A minibinder against a DinB-like protein from Actinomarinicola tropica

The binder covers a surface formed by the target's N-terminal loop, the helix that follows it, and a helix near the C terminus. The target is a DinB-like domain-containing protein from Actinomarinicola tropica, and the binder is a helical design of 63 residues. All structures here are computed, and each verdict on binding is a prediction from a modeled interface, not a measurement.

Target sequence: MPEIDLSSMQPGDAAAALRSFPRRYRDAARTAATDLDGEPDEAALEEMARRPGPDGWSATDVVTAAADRLADAHDVLTRALVTDTAVPSHLTATPSQVPSGGSGTMEDALGRLDASSTRLAEVVDDADPERWTATLPVDDGGTTTPLQLLQTSVAPVVVWIREVDKVLRAVRGRPRS

Starting binder: MNFADLLEEVLKRFDESPGGNRAFLRDIATDVVKERAPDMDDEDIEDLIDFLVVFVEIRLDRR

A model of the two together, with the target as the first chain:
């Protein structure tokens, strides 16, 4: 992943990105499941979506990780935009791994992503603008701000849109046996 | 290389393009990144293009 200067992402930009994630993730899943010779098939999508790709995680794992990250960010930011609350360190860095081995469906993961991204966008829109630069402790001993937390929570979810497509394309041509 | 500068260049080229067709945004972003960061490896280029396309589209939606 390149070192991208996230300081240009303002709260309004992040909220708009969050509101776009349900559409962008659904489009990635549907586009990757459709090839030049085939039609979309929900059962085939679910079967492909649970197959691990080359790195060890499935497309469903990616969407689940995105939904969980935004749910965690929502819970922390809800409090951090009002009071000085400690921030979990896993939200202050861009993850390089996706948790694997979950048992949910892609449709359920997409629904949870929709809910968490929408709820976080609402928290962002409702925030007192002066709170975005407050100094917050991180549970590893560092510091951050609500704005930095928002930026680092959203950034990997942007990148993972393409990861959904990559995993689905990697598995769709493989024999089952 | 400054992400805000890349974003503004992609917007500029999009505004200069005929018809304002968003289907070309990824191609424009690709050209900008490859011209401005020729030494960046392919994996990093793709991630940067992904960011550019998402945030350019957001800027266009908010106009």
């Amino acid at each position: 992943m390149p070192e991208i200067d996230l300081s240009s992402m303002q709260p309004g930009d992040a909220a708009a990105a969050l509101r776009s994630f349900p559409r962008r993730y659904r489009d990635a899943a549907r586009t990757a499941a459709t090839d030049l010779d085939g039609e979309p098939d929900e059962a085939a999508l679910e079967e492909m979506a649970r197959r691990p790709g080359p790195d060890g995680w499935s497309a469903t794992d990616v969407v689940t990780a995105a939904a969980d990250r935004l749910a965690d960010a929502h819970d922390v930011l809800t409090r951090a935009l009002v009071t000085d609350t400690a921030v979990p360190s896993h939200l202050t860095a861009t993850p390089s791994q996706v948790p694997s081995g979950g048992s949910g469906t892609m449709e359920d993961a997409l629904g949870r992503l929709d809910a968490s991204s929408t709820r976080l966008a609402e928290v962002v829109d409702d925030a007192d603008p002066e709170r975005w630069t407050a100094t917050l402790p991180v549970d590893d001993g560092g510091t951050t701000t609500p704005l930095q937390l928002l930026q680092t929570s959203v950034a990997p979810v942007v990148v993972w849109i393409r990861e959904v497509d990559k995993v689905l394309r990697a598995v769709r041509g493989r024999p089952r046996s | 290389m400054n992400f805000a500068d890349l974003l503004e260049e992609v917007l500029k080229r999009f505004d200069e393009s005929p018809g304002g067709n968003r289907a070309f945004l990824r191609d424009i972003a690709t050209d900008v990144v490859k011209e401005r960061a020729p030494d960046m490896d392919d994996e990093d280029i793709e991630d940067l293009i992904d960011f550019l396309v998402v945030f350019v589209e957001i800027r266009l939606d908010r106009r």

At the start, the binder's third helix lays Phe51, Val54, Phe55 and Ile58 along a largely nonpolar strip of the target, bordered by the target's charged Asp13, Arg24 and Arg162. Every change below is in the binder, and each variant is compared with the parent sequence, the best design up to that point.

D61E, in the third helix, performs about level with the parent sequence in silico. Neither aspartate nor the longer glutamate holds a lasting contact with the target, and the charge is the same. The binder keeps Asp61.

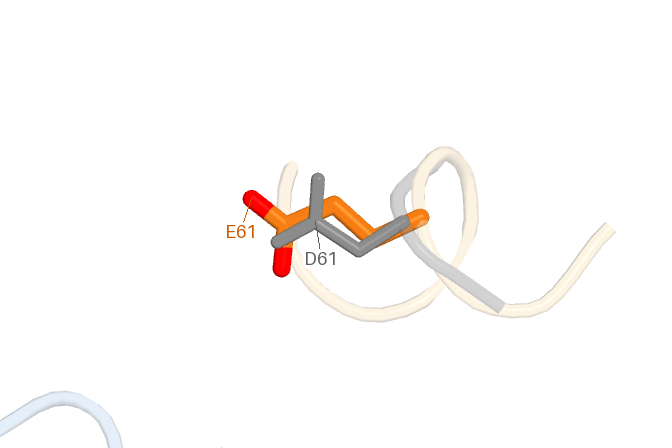
D61E, with the old side chain gray and the new one orange; target residues are blue in close-ups, but none is near enough to appear here. Each close-up shows one of several predicted models, with close polar atoms joined by dashes; the description keeps to bonds found in a majority of the models.

D47E outperforms the parent sequence in silico and is carried forward. On the binder's third helix, Asp47 rests against target Pro2 and Val159 and forms a salt bridge with target Arg162. Glu47 instead lies against target Met1 and Pro2 and hydrogen-bonds to the backbone of that methionine, while binder Phe55 gains contact with target Val158. The extra methylene may help the carboxylate reach the target's N terminus.

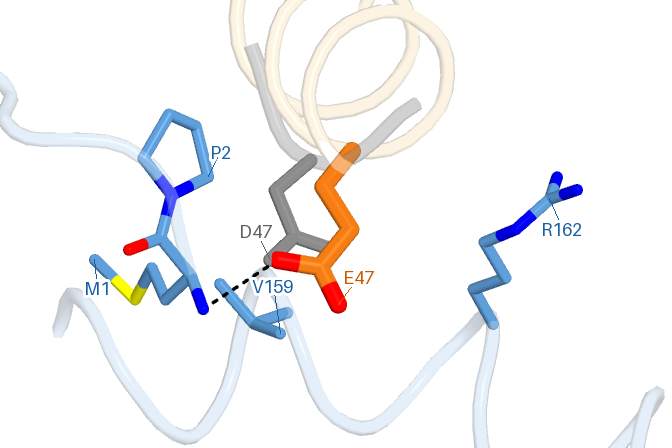
D47E beside target Met1, Pro2, Val159 and Arg162.

With F51M, the design underperforms in silico. Binder Phe51 spans from target Ile4 and Leu6 in the loop to Ala155, Val158 and Val159 on the C-terminal helix. Methionine keeps only the helical contacts, suggesting that a slim, flexible chain bridges the two surfaces less well than a phenyl ring. Phenylalanine stays.

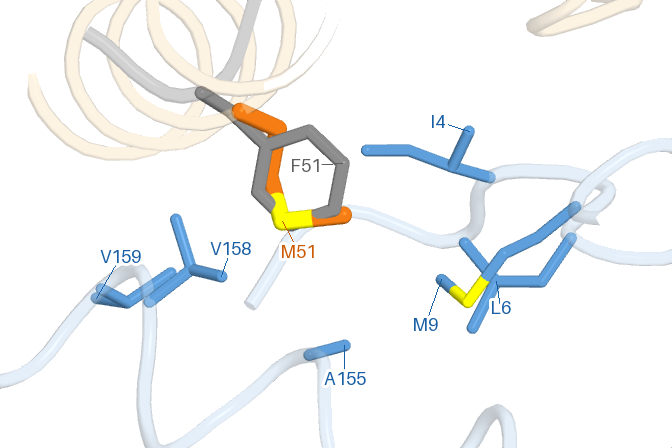
F51M among target Ile4, Leu6, Ala155, Val158 and Val159.

I58Y underperforms the parent sequence by a wide margin in silico and is dropped. Binder Ile58 sits against target Ala16 and Ala17. The variant cannot be placed reliably on the target, so its contacts are unknown, though tyrosine may be too bulky for so close an approach between helices.

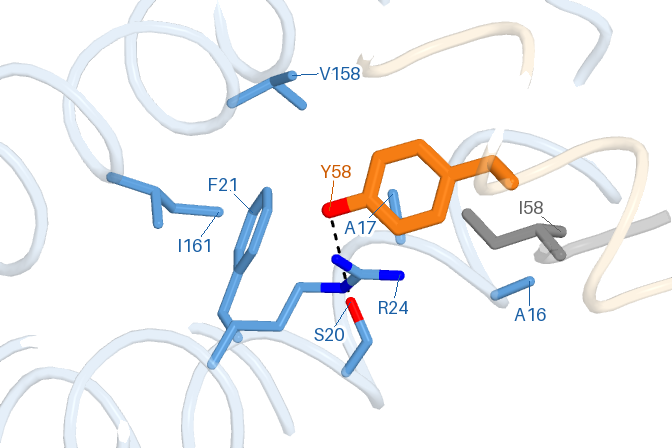
I58Y with nearby target residues, including Ala16, Ala17, Ser20 and Phe21.

The paired change E43L/I58L also underperforms heavily in silico, and neither part is kept. Binder Glu43, early in the third helix, has a salt bridge to target Lys166, whereas Leu43 finds no stable partner. Binder Leu58 still touches target Ala16 and Ala17. The lost charge pair, leucine's different branching, or both could be responsible.

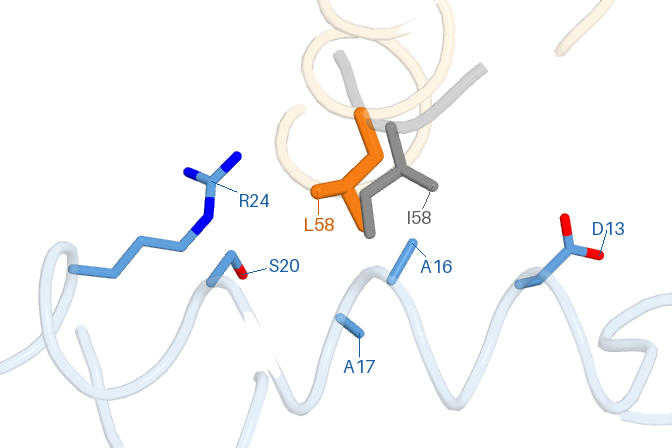
I58L near target Asp13, Ala16, Ala17, Ser20 and Arg24.

F55K greatly underperforms the parent sequence in silico and is discarded. Binder Phe55 lies among target Met9, Asp13, Ala17 and Val158, and the lysine variant yields no trustworthy arrangement of the complex. Burying a charge in this mostly nonpolar spot is probably costly, even with an aspartate nearby.

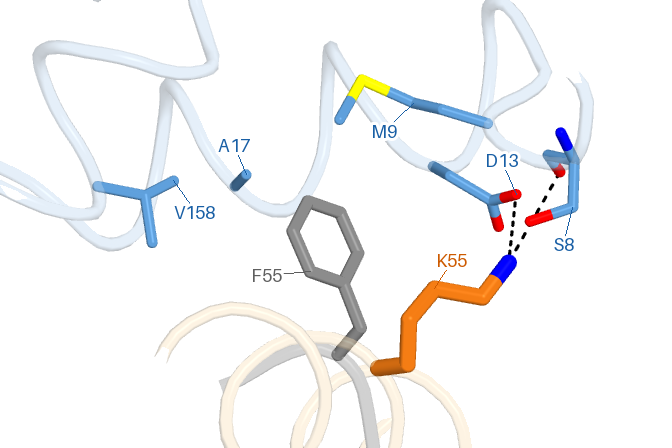
F55K with target Ser8, Met9, Asp13, Ala17 and Val158.

F55R, at the same position, likewise underperforms severely in silico. Again the binder's placement is too uncertain to read contacts from. Arginine's flat but charged tip seems no substitute for a hydrophobic ring, and the binder retains Phe55.

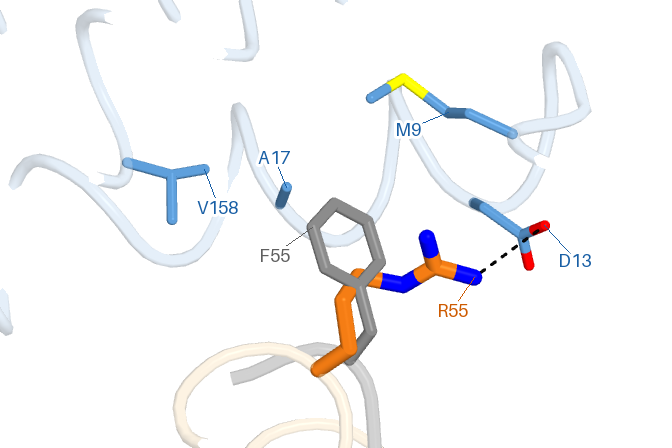
F55R with target Met9, Asp13, Ala17 and Val158.

The variant E47R/E57Q underperforms in silico and is set aside. Binder Arg47 still touches target Met1 and Pro2 but lacks glutamate's hydrogen bond to the backbone. Farther along the helix, the salt bridge from binder Glu57 to target Arg24 becomes a hydrogen bond from neutral glutamine. Either loss could weaken predicted binding, and this pairing cannot separate them.

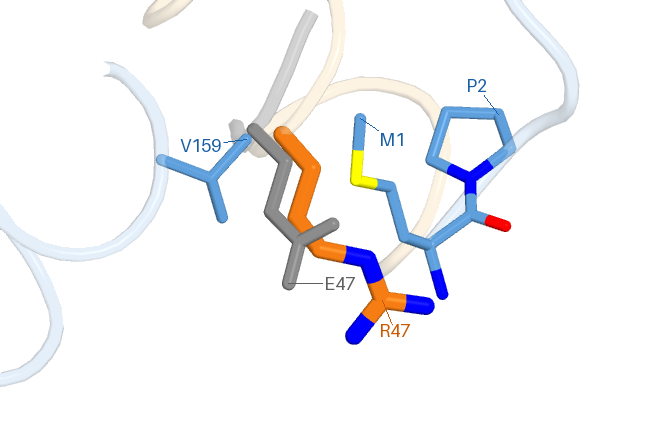
E47R next to target Met1, Pro2 and Val159.

E46N/I58K drastically underperforms the parent sequence in silico, and neither change goes forward. Both positions are on the binder's third helix, where Glu46 leans on target Arg162 and Ile58 covers target Ala16 and Ala17. No dependable model of the complex emerges for the variant, so its contacts cannot be compared. A charged lysine probably suits the two nonpolar alanines poorly, but removing a negative charge beside the target's arginine could also contribute.

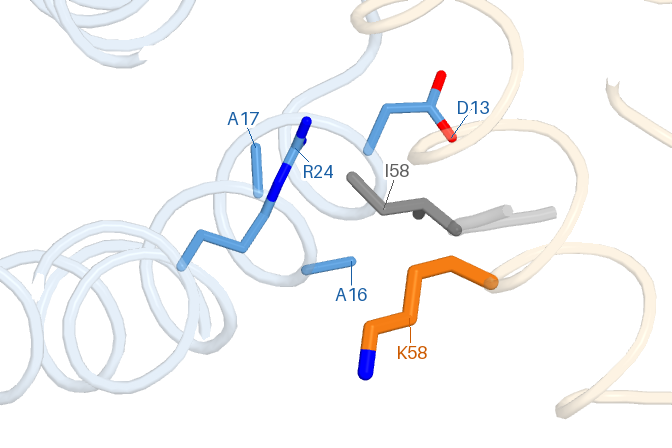
I58K near target Asp13, Ala16, Ala17 and Arg24.

Combining E47R/L48M also gives a design that underperforms in silico, so the parent sequence stands. Binder Arg47 now touches only target Pro2, having lost both the packing and the hydrogen bond with target Met1. Binder Met48 meets target Ile4 just as leucine does. The contacts point toward the arginine as the cause, although it is not tested alone.

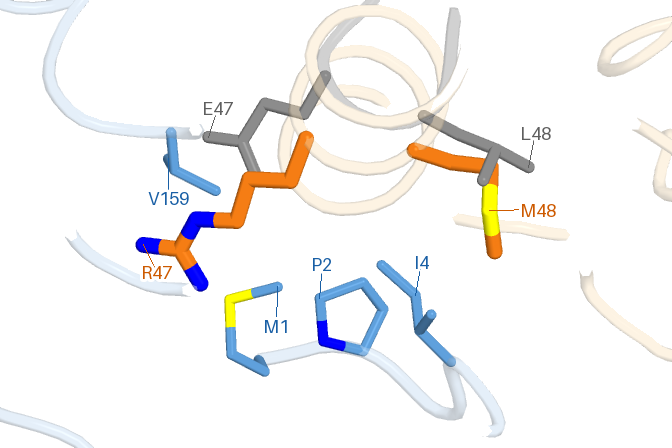
E47R/L48M with target Met1, Pro2, Ile4 and Val159.

A4G, in the binder's first helix, outperforms the parent sequence in silico and is adopted. Alanine only grazes target Ser8, whereas glycine hydrogen-bonds to it through the backbone. Binder Met1 and Phe3 also gain backbone-to-backbone hydrogen bonds with target Asp5, and binder Met40 reaches target Pro2, though binder Phe51 leaves target Ile4. Removing the methyl group plausibly provides the room or flexibility for the two N-terminal segments to pair.

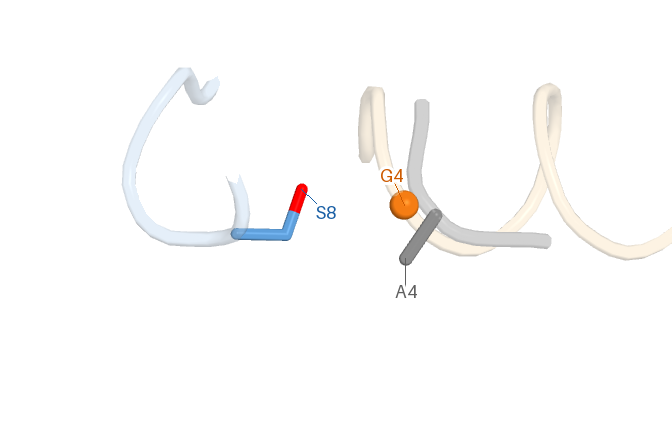
A4G beside target Ser8.

R26E, in the second helix, roughly matches the parent sequence in silico and is not retained. Binder Arg26 lies near the similarly charged target Arg162. Glutamate removes that apparent repulsion without making a steady contact itself, and binder Glu46 gains a salt bridge to the same arginine. The contacts do not explain why this brings no benefit.

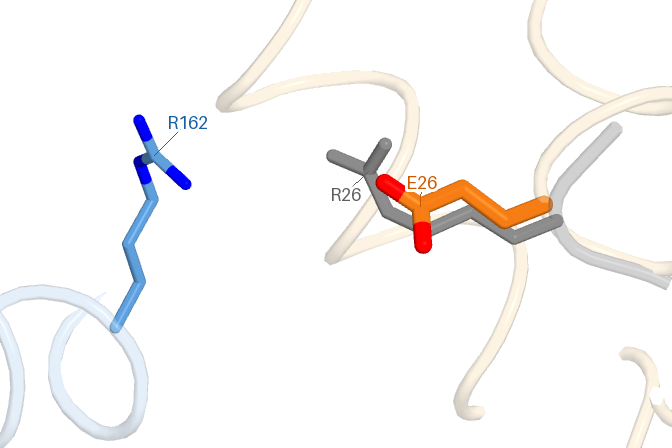
R26E near target Arg162.

F55Y underperforms sharply in silico and is rejected. Tyrosine hydrogen-bonds to target Asp13 and the backbone of target Ser8, but gives up phenylalanine's contacts with target Ala17 and Val158. The backbone hydrogen bonds from binder Met1, Phe3 and Gly4 disappear too. Satisfying the hydroxyl may shift the ring and unsettle the neighboring target loop, at a cost that new contacts elsewhere do not repay.

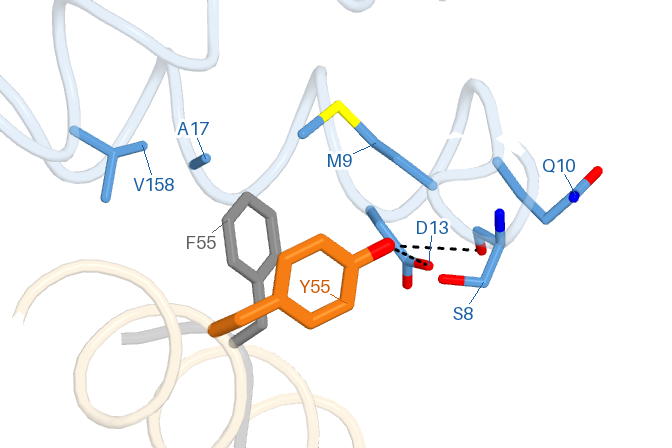
F55Y among target Ser8, Met9, Gln10, Asp13, Ala17 and Val158.

With M1V/F51Y, the design underperforms by a large margin in silico, and both changes are dropped. Binder Val1 loses methionine's contact with target Ile4 and its backbone bond to target Asp5, and binder Phe3 loses its bond to that aspartate as well. Binder Tyr51 keeps the ring's existing partners and adds target Met9. The visible losses are mostly at the binder's N terminus, but either change could produce them.

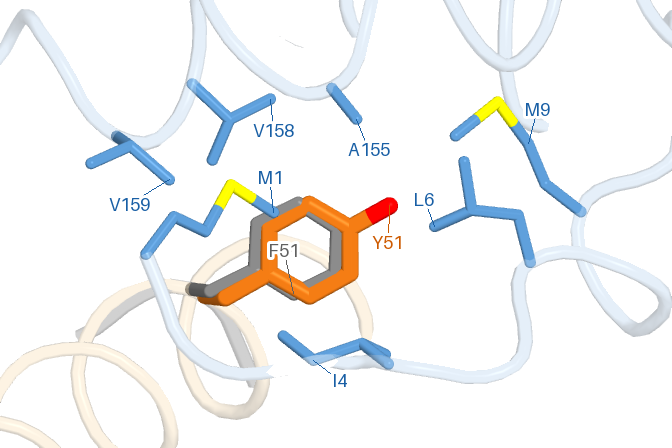
F51Y with target residues including Met1, Leu6, Met9, Ala155 and Val158.

F3L/K34R outperforms in silico and becomes the parent sequence. In the first helix, binder Leu3 preserves phenylalanine's contact with target Ile4 and backbone bond with target Asp5, while binder Asn2 now settles against that aspartate. Neither lysine nor arginine at binder position 34, in the second helix, steadily engages the target. A smaller side chain at position 3 may let the N termini fit more closely, but the gain belongs to the pair.

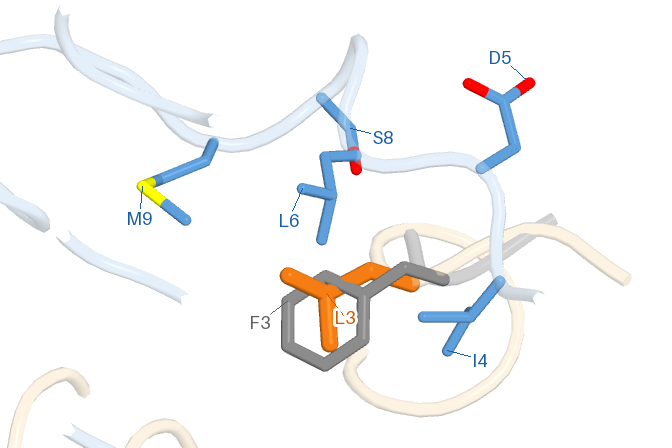
F3L alongside target Ile4, Asp5, Leu6, Ser8 and Met9.

E47D/F51Y strongly underperforms the parent sequence in silico and is not kept. Binder Asp47 touches target Val159 and forms a salt bridge with target Arg162, but lets go of target Met1. Binder Tyr51 loses target Met1 and Val159, and the hydrogen bonds from binder Asn2 and Leu3 to target Asp5 vanish. Together the changes appear to loosen the hold on the target's loop.

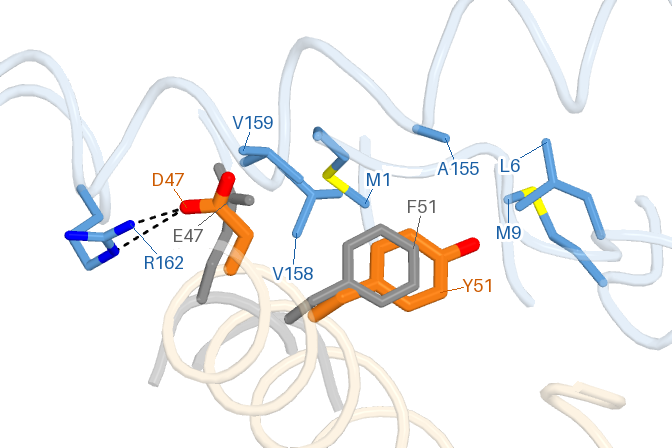
E47D/F51Y with target residues including Met1, Leu6, Val158, Val159 and Arg162.

F51Y on its own underperforms greatly in silico, leaving the parent sequence in place. Tyrosine keeps target Ala155 and Val158 but loses target Met1, Leu6 and Val159, and binder Glu43 loses its salt bridges to target Arg162 and Lys166. A hydroxyl seems poorly tolerated in this nonpolar patch. That could be enough to account for both earlier pairs containing F51Y, so the effects of their partner changes cannot be read from them.

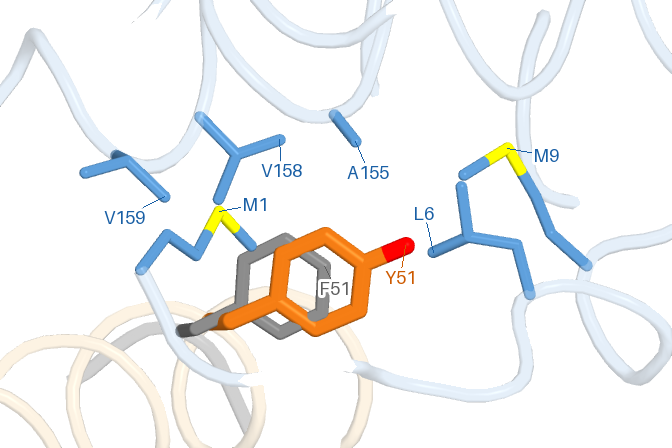
F51Y among target Met1, Leu6, Met9, Ala155, Val158 and Val159.

The best design overall carries F3L/A4G/K34R/D47E. It far outperforms the starting binder in silico, and its interface is predicted with confidence.

Final binder: MNLGDLLEEVLKRFDESPGGNRAFLRDIATDVVRERAPDMDDEDIEELIDFLVVFVEIRLDRR

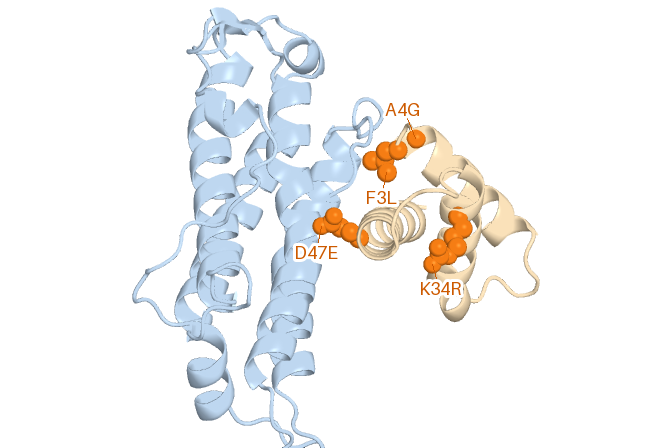
The whole final complex, with the target pale blue, the binder pale orange, and side chains that differ from the start as orange spheres.

Against this target, the predictions favor a helix with plain aromatic rings at binder positions 51 and 55, bridging the target's N-terminal loop and its helices, and isoleucine at 58 against target Ala16 and Ala17. Around that core, they favor glutamate at binder position 47, long enough to reach the backbone of target Met1. The best model also pairs binder Glu43, Asp50 and Glu57 with target Lys166, Arg162 and Arg24, and binder Arg59 and Arg62 with target Asp13, although none of these residues is changed alone. At the binder's N terminus, the predictions favor backbone hydrogen bonds to target Asp5 and Ser8, with glycine at position 4 and, tested only as a pair, leucine at 3 with the more distant arginine at 34.

The predictions disfavor tyrosine at binder positions 51, 55 and 58, methionine at 51, and a positive charge at 55. Arginine at 47 and leucine or lysine at 58 also look unpromising, though that evidence comes only from paired changes.